# Substitutions in a minibinder against ribosomal protein uL18

The target was the bacterial large ribosomal subunit protein uL18.

Target sequence: MSHTREQGRRTRHRRLRKKVTGLPERPRLCVFRSHNHLYVQLVDDVAGKALCGWSTKDERLKHLKRGGNLDAAKELGALVAADAVKRGVTRVVFDRGGYVYHGRVKALAEAARAGGLQV

Starting minibinder sequence: MTAREKAAERFVRALDRLLSINGINLSDSEKTRIINLITKYGKKAARKIAKRYGKLLAPEELPFFFMVMDEVIEELQ

Structure prediction before any mutation:
């Protein structure tokens, strides 16, 4: 009985991850993490294309001494939000890609939210 | 497990997610095969795999794709 419930939980979890889908009106905000940097991409899954991408290597973030810390994640989140709003994107679905919602990933998402994105 | 195996898992996760733009989904068996190749052969295997799958993407998607994948490859040791 406990195995059946556990099996059901794993199946639902897998399906929910597969259903993180970006729409034209609410694109998917994808996060990729390395030791030294963060990378973010907006994706329209209906059109099958990326709308834009950012990273902590961005020229506008050259003042950062490191791309791999919480401050860099916050600055990247703010940059992403500003650019997305200029493109008319105010709502996104967050795809944290299996990363725990913590640390740099959380800092980026919260900074983007503070910058006007519905995350 | 090992540092290389963990880096190989990050590689496969990044690859699968980047390919999803074009509706490409790696099967569990394919992910396992890629992890095993990278764990066994290192950066050479990772570069070949990234190049092969990059061919499935539109040209405008390649700069961001390789920016991410090259960083993940450099983390292999």
């Amino acid at each position: 009985m406990s195995h059946t419930r556990e099996q059901g939980r794993r199946t639902r979890h897998r399906r929910l991850r597969k259903k993180v889908t970006g729409l034209p009106e609410r694109p998917r905000l994808c996060v990729f993490r390395s030791h030294n940097h963060l990378y973010v991409q907006l994706v329209d899954d209906v059109a099958g294309k990326a709308l834009c991408g950012w990273s902590t290597k961005d020229e506008r973030l050259k003042h950062l001494k490191r791309g791999g810390n919480l401050d860099a994640a916050k600055e990247l989140g703010a940059l992403v939000a500003a650019d997305a709003v200029k493109r008319g994107v105010t709502r996104v679905v967050f795809d944290r890609g299996g990363y725990v919602y913590h640390g740099r990933v959380k800092a980026l998402a919260e900074a983007a939210r503070a910058g006007g994105l519905q995350v | 497990m090992t540092a290389r195996e963990k880096a190989a898992e990050r590689f496969v996760r990044a690859l699968d997610r980047l390919l999803s733009i074009n509706g490409i989904n790696l099967s569990d068996s394919e992910k396992t095969r890629i992890i095993n190749l990278i764990t066994k052969y290192g950066k050479k295997a990772a570069r070949k795999i990234a190049k092969r799958y990059g061919k499935l993407l539109a040209p405008e998607e390649l700069p961001f794709f390789f920016m991410v994948m090259d960083e993940v490859i450099e983390e292999l040791q």

All structures and outcomes described here were computational predictions, not measurements.

(1) The binder substitution N25R was predicted to weaken binding greatly relative to the starting design, which served as the first reference. N25 lay in a loop and had no stable contact with the target. The variant could not be placed on the target with confidence, so no particular interaction explained the loss, and the reference was unchanged.

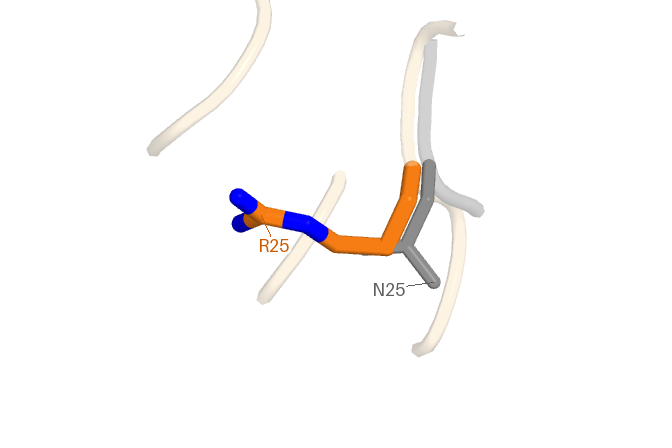
Binder substitution N25R, with the variant overlaid on the reference pose, the old side chain gray and the new one orange; target residues, blue in the close-ups, were too distant to draw here. These views use one predicted model apiece and draw its polar contacts as dashes; the text follows the consensus of the predictions, so the two can differ.

(2) With V72F, in helix 4 of the binder, predicted affinity fell. The valine had made no lasting target contact, and the phenylalanine variant gave no reliable model of the complex. The larger ring may have been hard to accommodate in this design, although no contacts were available to show it. Valine was retained.

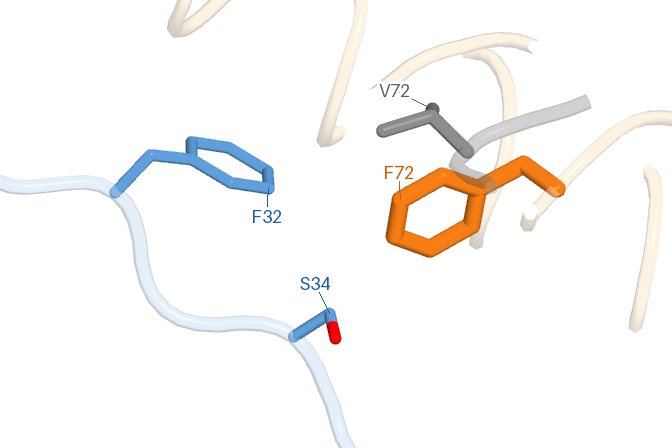
Binder substitution V72F, shown with target F32 and S34.

(3) Predicted affinity rose sharply with E71D, also in helix 4. The glutamate had rested against target S34 and Y39 and formed a salt bridge with target K57. Aspartate gave up that bridge but hydrogen bonded to both S34 and Y39, while still lying against the tyrosine. Elsewhere, binder R13 gained contact with target Y99. Shortening the side chain by one methylene probably placed the carboxylate better for the serine and tyrosine hydroxyls. This variant became the reference.

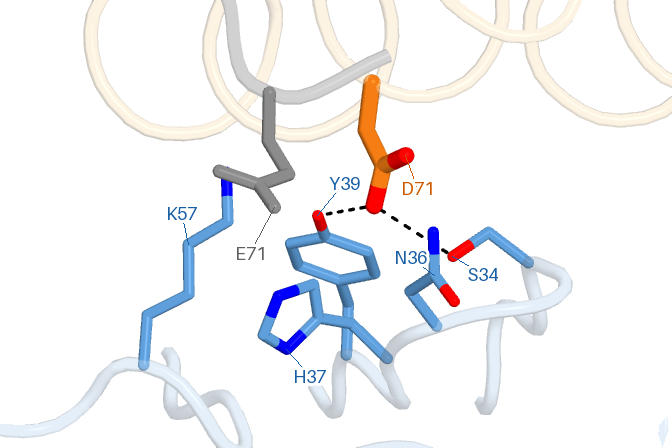
Binder substitution E71D, shown with target S34, N36, H37, Y39 and K57.

(4) K6I, in helix 1, left predicted affinity essentially unchanged. Neither lysine nor isoleucine engaged the target consistently. The contact between binder R13 and target Y99 disappeared at no evident cost, which suggested that it contributed little. The substitution was not carried forward.

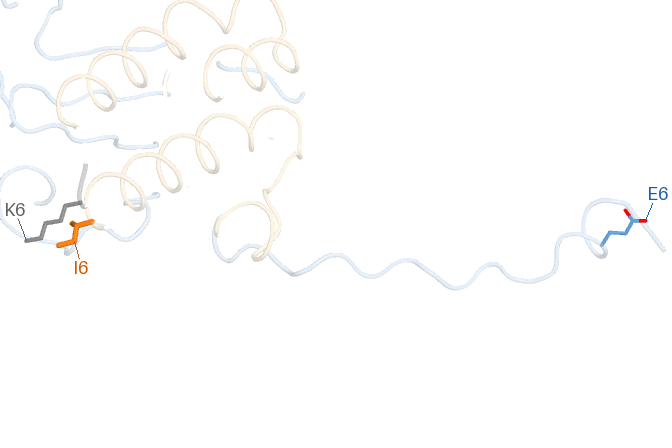
Binder substitution K6I, shown with target E6.

(5) Together, R13S in helix 1 and N25R in the following loop were predicted to strengthen binding. Binder R13 had touched target H13 and Y99, but had also held its positive charge near target R9. In the variant the pose shifted, and neither S13 nor R25 of the binder made a stable target contact. Relief of charge repulsion was a plausible explanation, but neither substitution was tested alone in this background, so neither could be credited. Both entered the reference, even though N25R had been strongly unfavorable in the starting design.

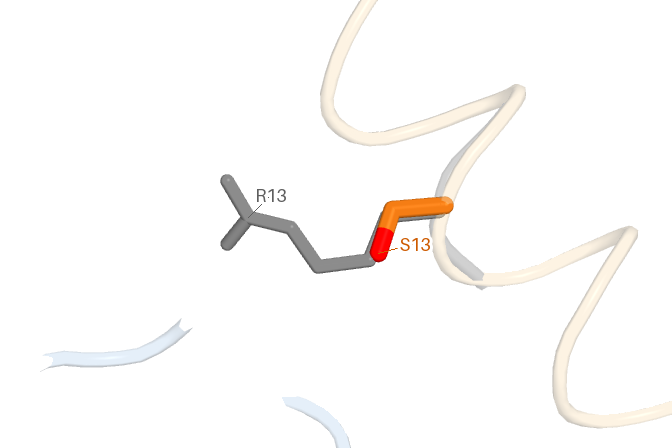
Binder substitution R13S, with the previous binder overlaid on the new pose and no target residue near enough to draw.

(6) Combining G23H in the loop with E75K in helix 4 made predicted affinity fall steeply. Binder G23 had no persistent target contact, whereas E75 lay against target S34 and H35 and hydrogen bonded to the H35 backbone. The variant had no dependable binding pose. A lysine side chain cannot accept a hydrogen bond as glutamate does, but loss of the flexible glycine could also have contributed. Neither substitution was kept.

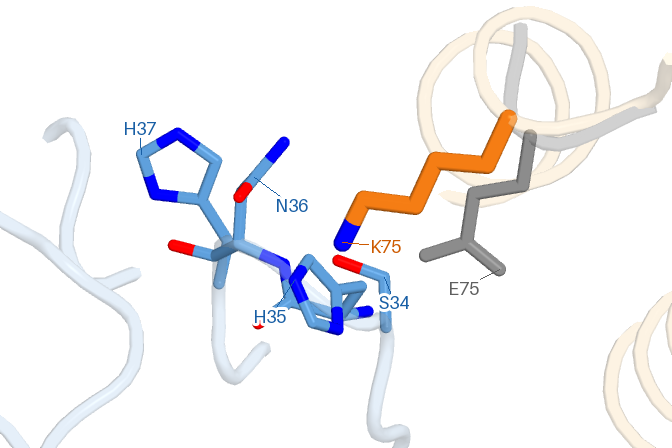
Binder substitution E75K, with the variant overlaid on the reference pose beside target S34, H35, N36 and H37.

(7) L18F, in helix 1, was predicted to weaken binding. Both side chains contacted target F32, but with phenylalanine the binder moved. Binder R17 lost its hydrogen bond to the backbone of target D95, binder S20 lost its bond to target R28, and binder F64 exchanged contact with target F32 for contact with target W54. The extra bulk appeared to displace neighboring interactions, and leucine was retained.

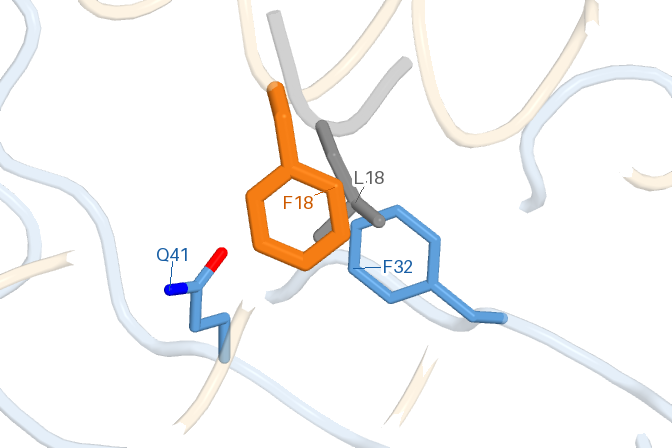
Binder substitution L18F, shown with target F32 and Q41.

(8) A large fall in predicted affinity followed E75Q. The glutamate had engaged the target loop at S34 and H35, whereas the placement of the glutamine variant was uncertain. Because glutamine is similar in size but neutral, the result pointed to a need for the carboxylate itself, an inference consistent with variant 6. The reference kept E75.

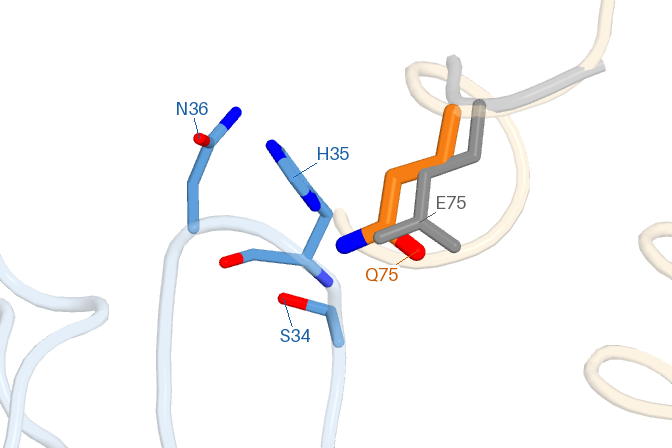
Binder substitution E75Q, with the variant overlaid on the reference pose beside target S34, H35 and N36.

(9) F64R, in helix 4, was predicted to weaken binding severely. The phenylalanine had covered a strand surface formed by target F32, Y39, V40, Q41 and G53. No convincing complex was obtained with arginine. A flexible, charged side chain was probably a poor replacement for a nonpolar ring on this patch, and the variant was set aside.

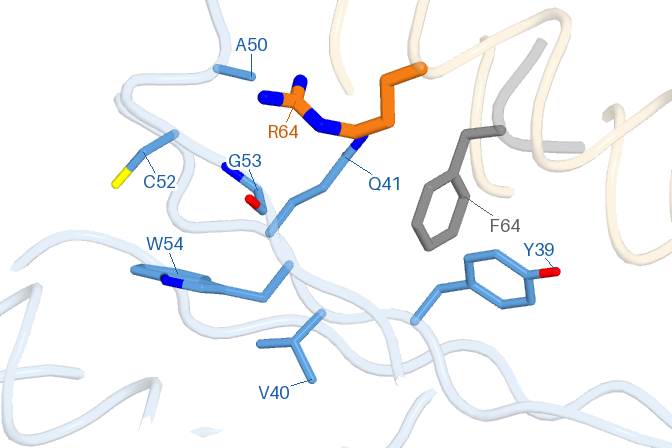
Binder substitution F64R, with target residues including Y39, V40, Q41 and G53.

(10) Predicted affinity fell substantially when L56F in helix 3 was paired with E61F in helix 4. Binder position 56 had no stable target contact in either form. Binder E61 had only grazed target Q41, K49 and A50, whereas F61 settled against Q41 and A50. Meanwhile, the hydrogen bond between binder S20 and target R28 was lost. Added packing thus did not ensure a better design, although the loss could not be assigned to either substitution. Both were dropped.

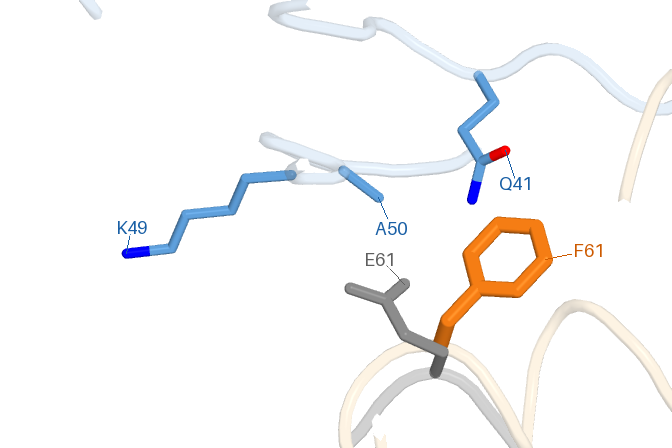
Binder substitution E61F, shown with target Q41, K49 and A50.

(11) V72F, now made in the reference carrying R13S, N25R and E71D, was predicted to strengthen binding greatly. Valine had still lacked a consistent target contact, but phenylalanine reached target S34, and the pose shifted. The contrast with variant 2 showed that the effect depended on the rest of the binder. The intervening substitutions may have seated helix 4 so that the ring could fit against the target loop. This variant became the reference.

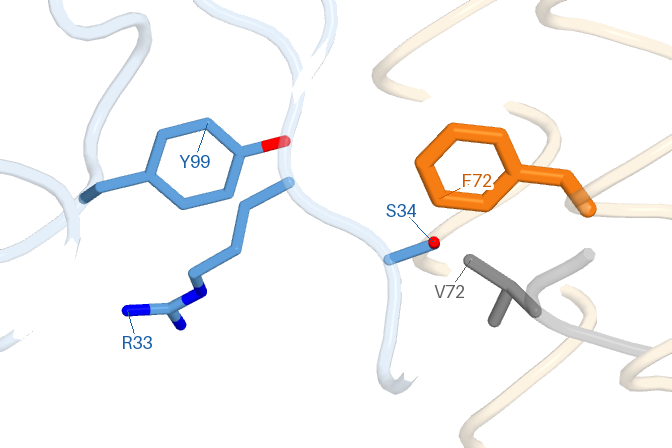
Binder substitution V72F, shown with target R33, S34 and Y99.

(12) Predicted affinity held about level with R10N, in helix 1. The arginine had made only marginal contact with target H35, and asparagine made none that persisted. So slight an interaction was apparently dispensable, and the reference stayed as it was.

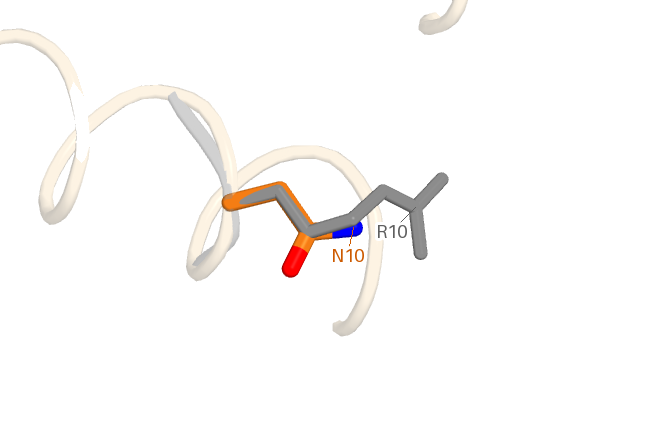
Binder substitution R10N, with the previous binder overlaid on the new pose and no target residue within drawing range.

(13) The helix 4 pair E61M and F72N caused a steep fall in predicted affinity. In the reference, binder E61 hydrogen bonded to the backbone of target A50, and binder F72 leaned on target S34. The variant could not be positioned reliably. Methionine lacks the carboxylate and asparagine lacks the broad ring, so either substitution or both could have been responsible. Neither was adopted.

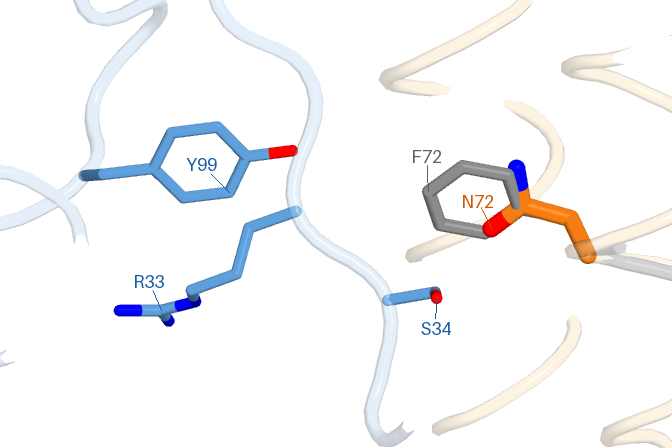
Binder substitution F72N, with the variant overlaid on the reference pose beside target R33, S34 and Y99.

(14) R17F in helix 1, together with D28Y in helix 2, was predicted to weaken binding markedly. Binder R17 had hydrogen bonded to the backbones of target V31 and D95, formed a salt bridge with D95, and lain against target F32 and G97. Phenylalanine offered only packing, against target C30 and F32, while binder position 28 had no stable contact before or after. The pose shifted, separating binder L18 from target F32 and binder F64 from target F32 and V40. New hydrogen bonds from binder R10 to target H35 and from binder S13 to target E6 did not compensate. Loss of the arginine's polar network was a likely cause, although R17F was not tested alone. The pair was discarded.

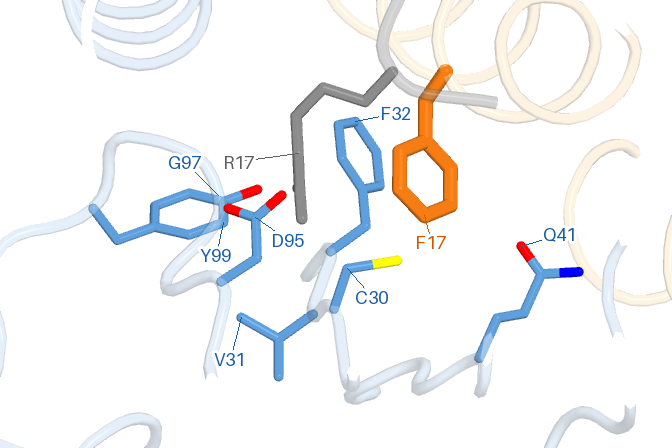
Binder substitution R17F, with target residues including C30, V31, F32, D95 and G97.

(15) With F64N, predicted affinity fell far below that of the reference. The asparagine hydrogen bonded through its own backbone to target Q41 and also bonded to the backbone of target G53, but the ring's broad packing was gone. The binder moved, and its R17 lost contact with target D95 and G97, while its E9 and S13 met target E6. Taken with F64R, this suggested that polar groups could not replace a large nonpolar surface here. F64 was retained.

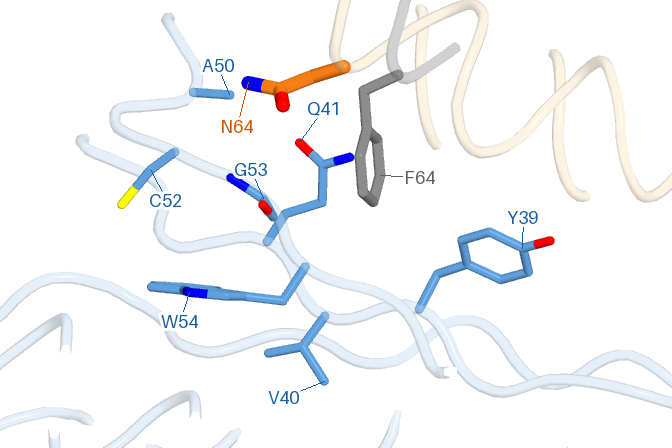
Binder substitution F64N, with target residues including Y39, V40, Q41 and G53.

(16) F72Y was predicted to weaken binding greatly. In place of the phenylalanine's packing against target S34, tyrosine hydrogen bonded to the backbone of target R33. Binder R17 also lost its salt bridge with target D95 and its hydrogen bond to that residue's backbone. Accommodating the added hydroxyl may have come at the expense of more valuable interactions elsewhere. The reference kept F72.

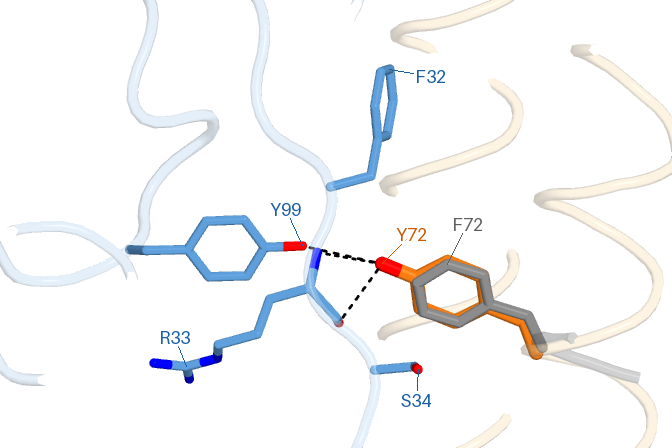
Binder substitution F72Y, shown with target F32, R33, S34 and Y99.

(17) T39I, in helix 2, made no appreciable difference to predicted affinity. Neither threonine nor isoleucine had a sustained contact with the target, consistent with a position outside the interface. The substitution was not carried forward.

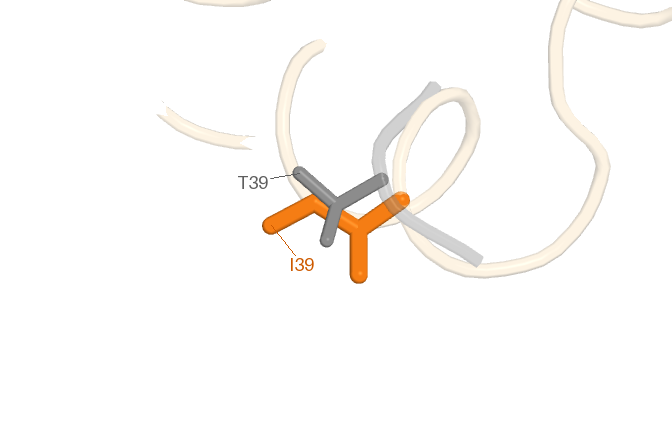
Binder substitution T39I, with no target residue close enough to draw.

The best design overall was variant 11, which carried R13S, N25R, E71D and V72F. Its interface was modelled with confidence, and its predicted affinity was far above that of the starting design.

Final minibinder sequence: MTAREKAAERFVSALDRLLSINGIRLSDSEKTRIINLITKYGKKAARKIAKRYGKLLAPEELPFFFMVMDDFIEELQ

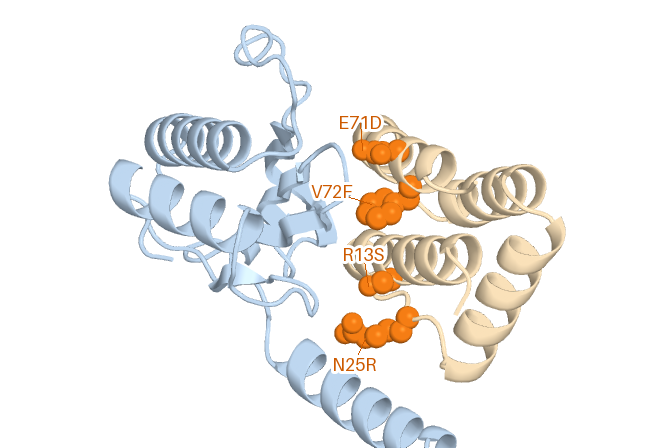
The whole final complex, with the target pale blue, the binder pale orange and the side chains that differ from the starting design as orange spheres.

Overall, the predictions favored a binder that covered the target's strands with nonpolar side chains from helices 1 and 4 and surrounded them with well-placed polar groups. A large nonpolar ring was preferred at binder position 64, against target F32, Y39, V40, Q41 and G53, and leucine was preferred to phenylalanine at position 18. Binder I21, M67 and V68 added further packing but were never varied. In helix 1, the models favored arginine at position 17, engaging target V31 and D95, while binder S20 hydrogen bonded to target R28. Along the target loop containing S34 and H35, they favored a short carboxylate at binder position 71, glutamate at 75 and, once the other retained substitutions were present, phenylalanine at 72.

The predictions disfavored polar or charged replacements for binder F64, loss of the negative charge at 75, and a hydroxyl on the ring at 72. New local contacts were generally a poor exchange when the bonds made by binder R17 or S20 were lost. Substitutions at binder positions 6, 10 and 39 mattered little. Serine at 13 and arginine at 25 were supported only as a pair, and binder R25 lay near the like charge of target R17 in the final model, so the predictions gave no reason to favor that arginine on its own.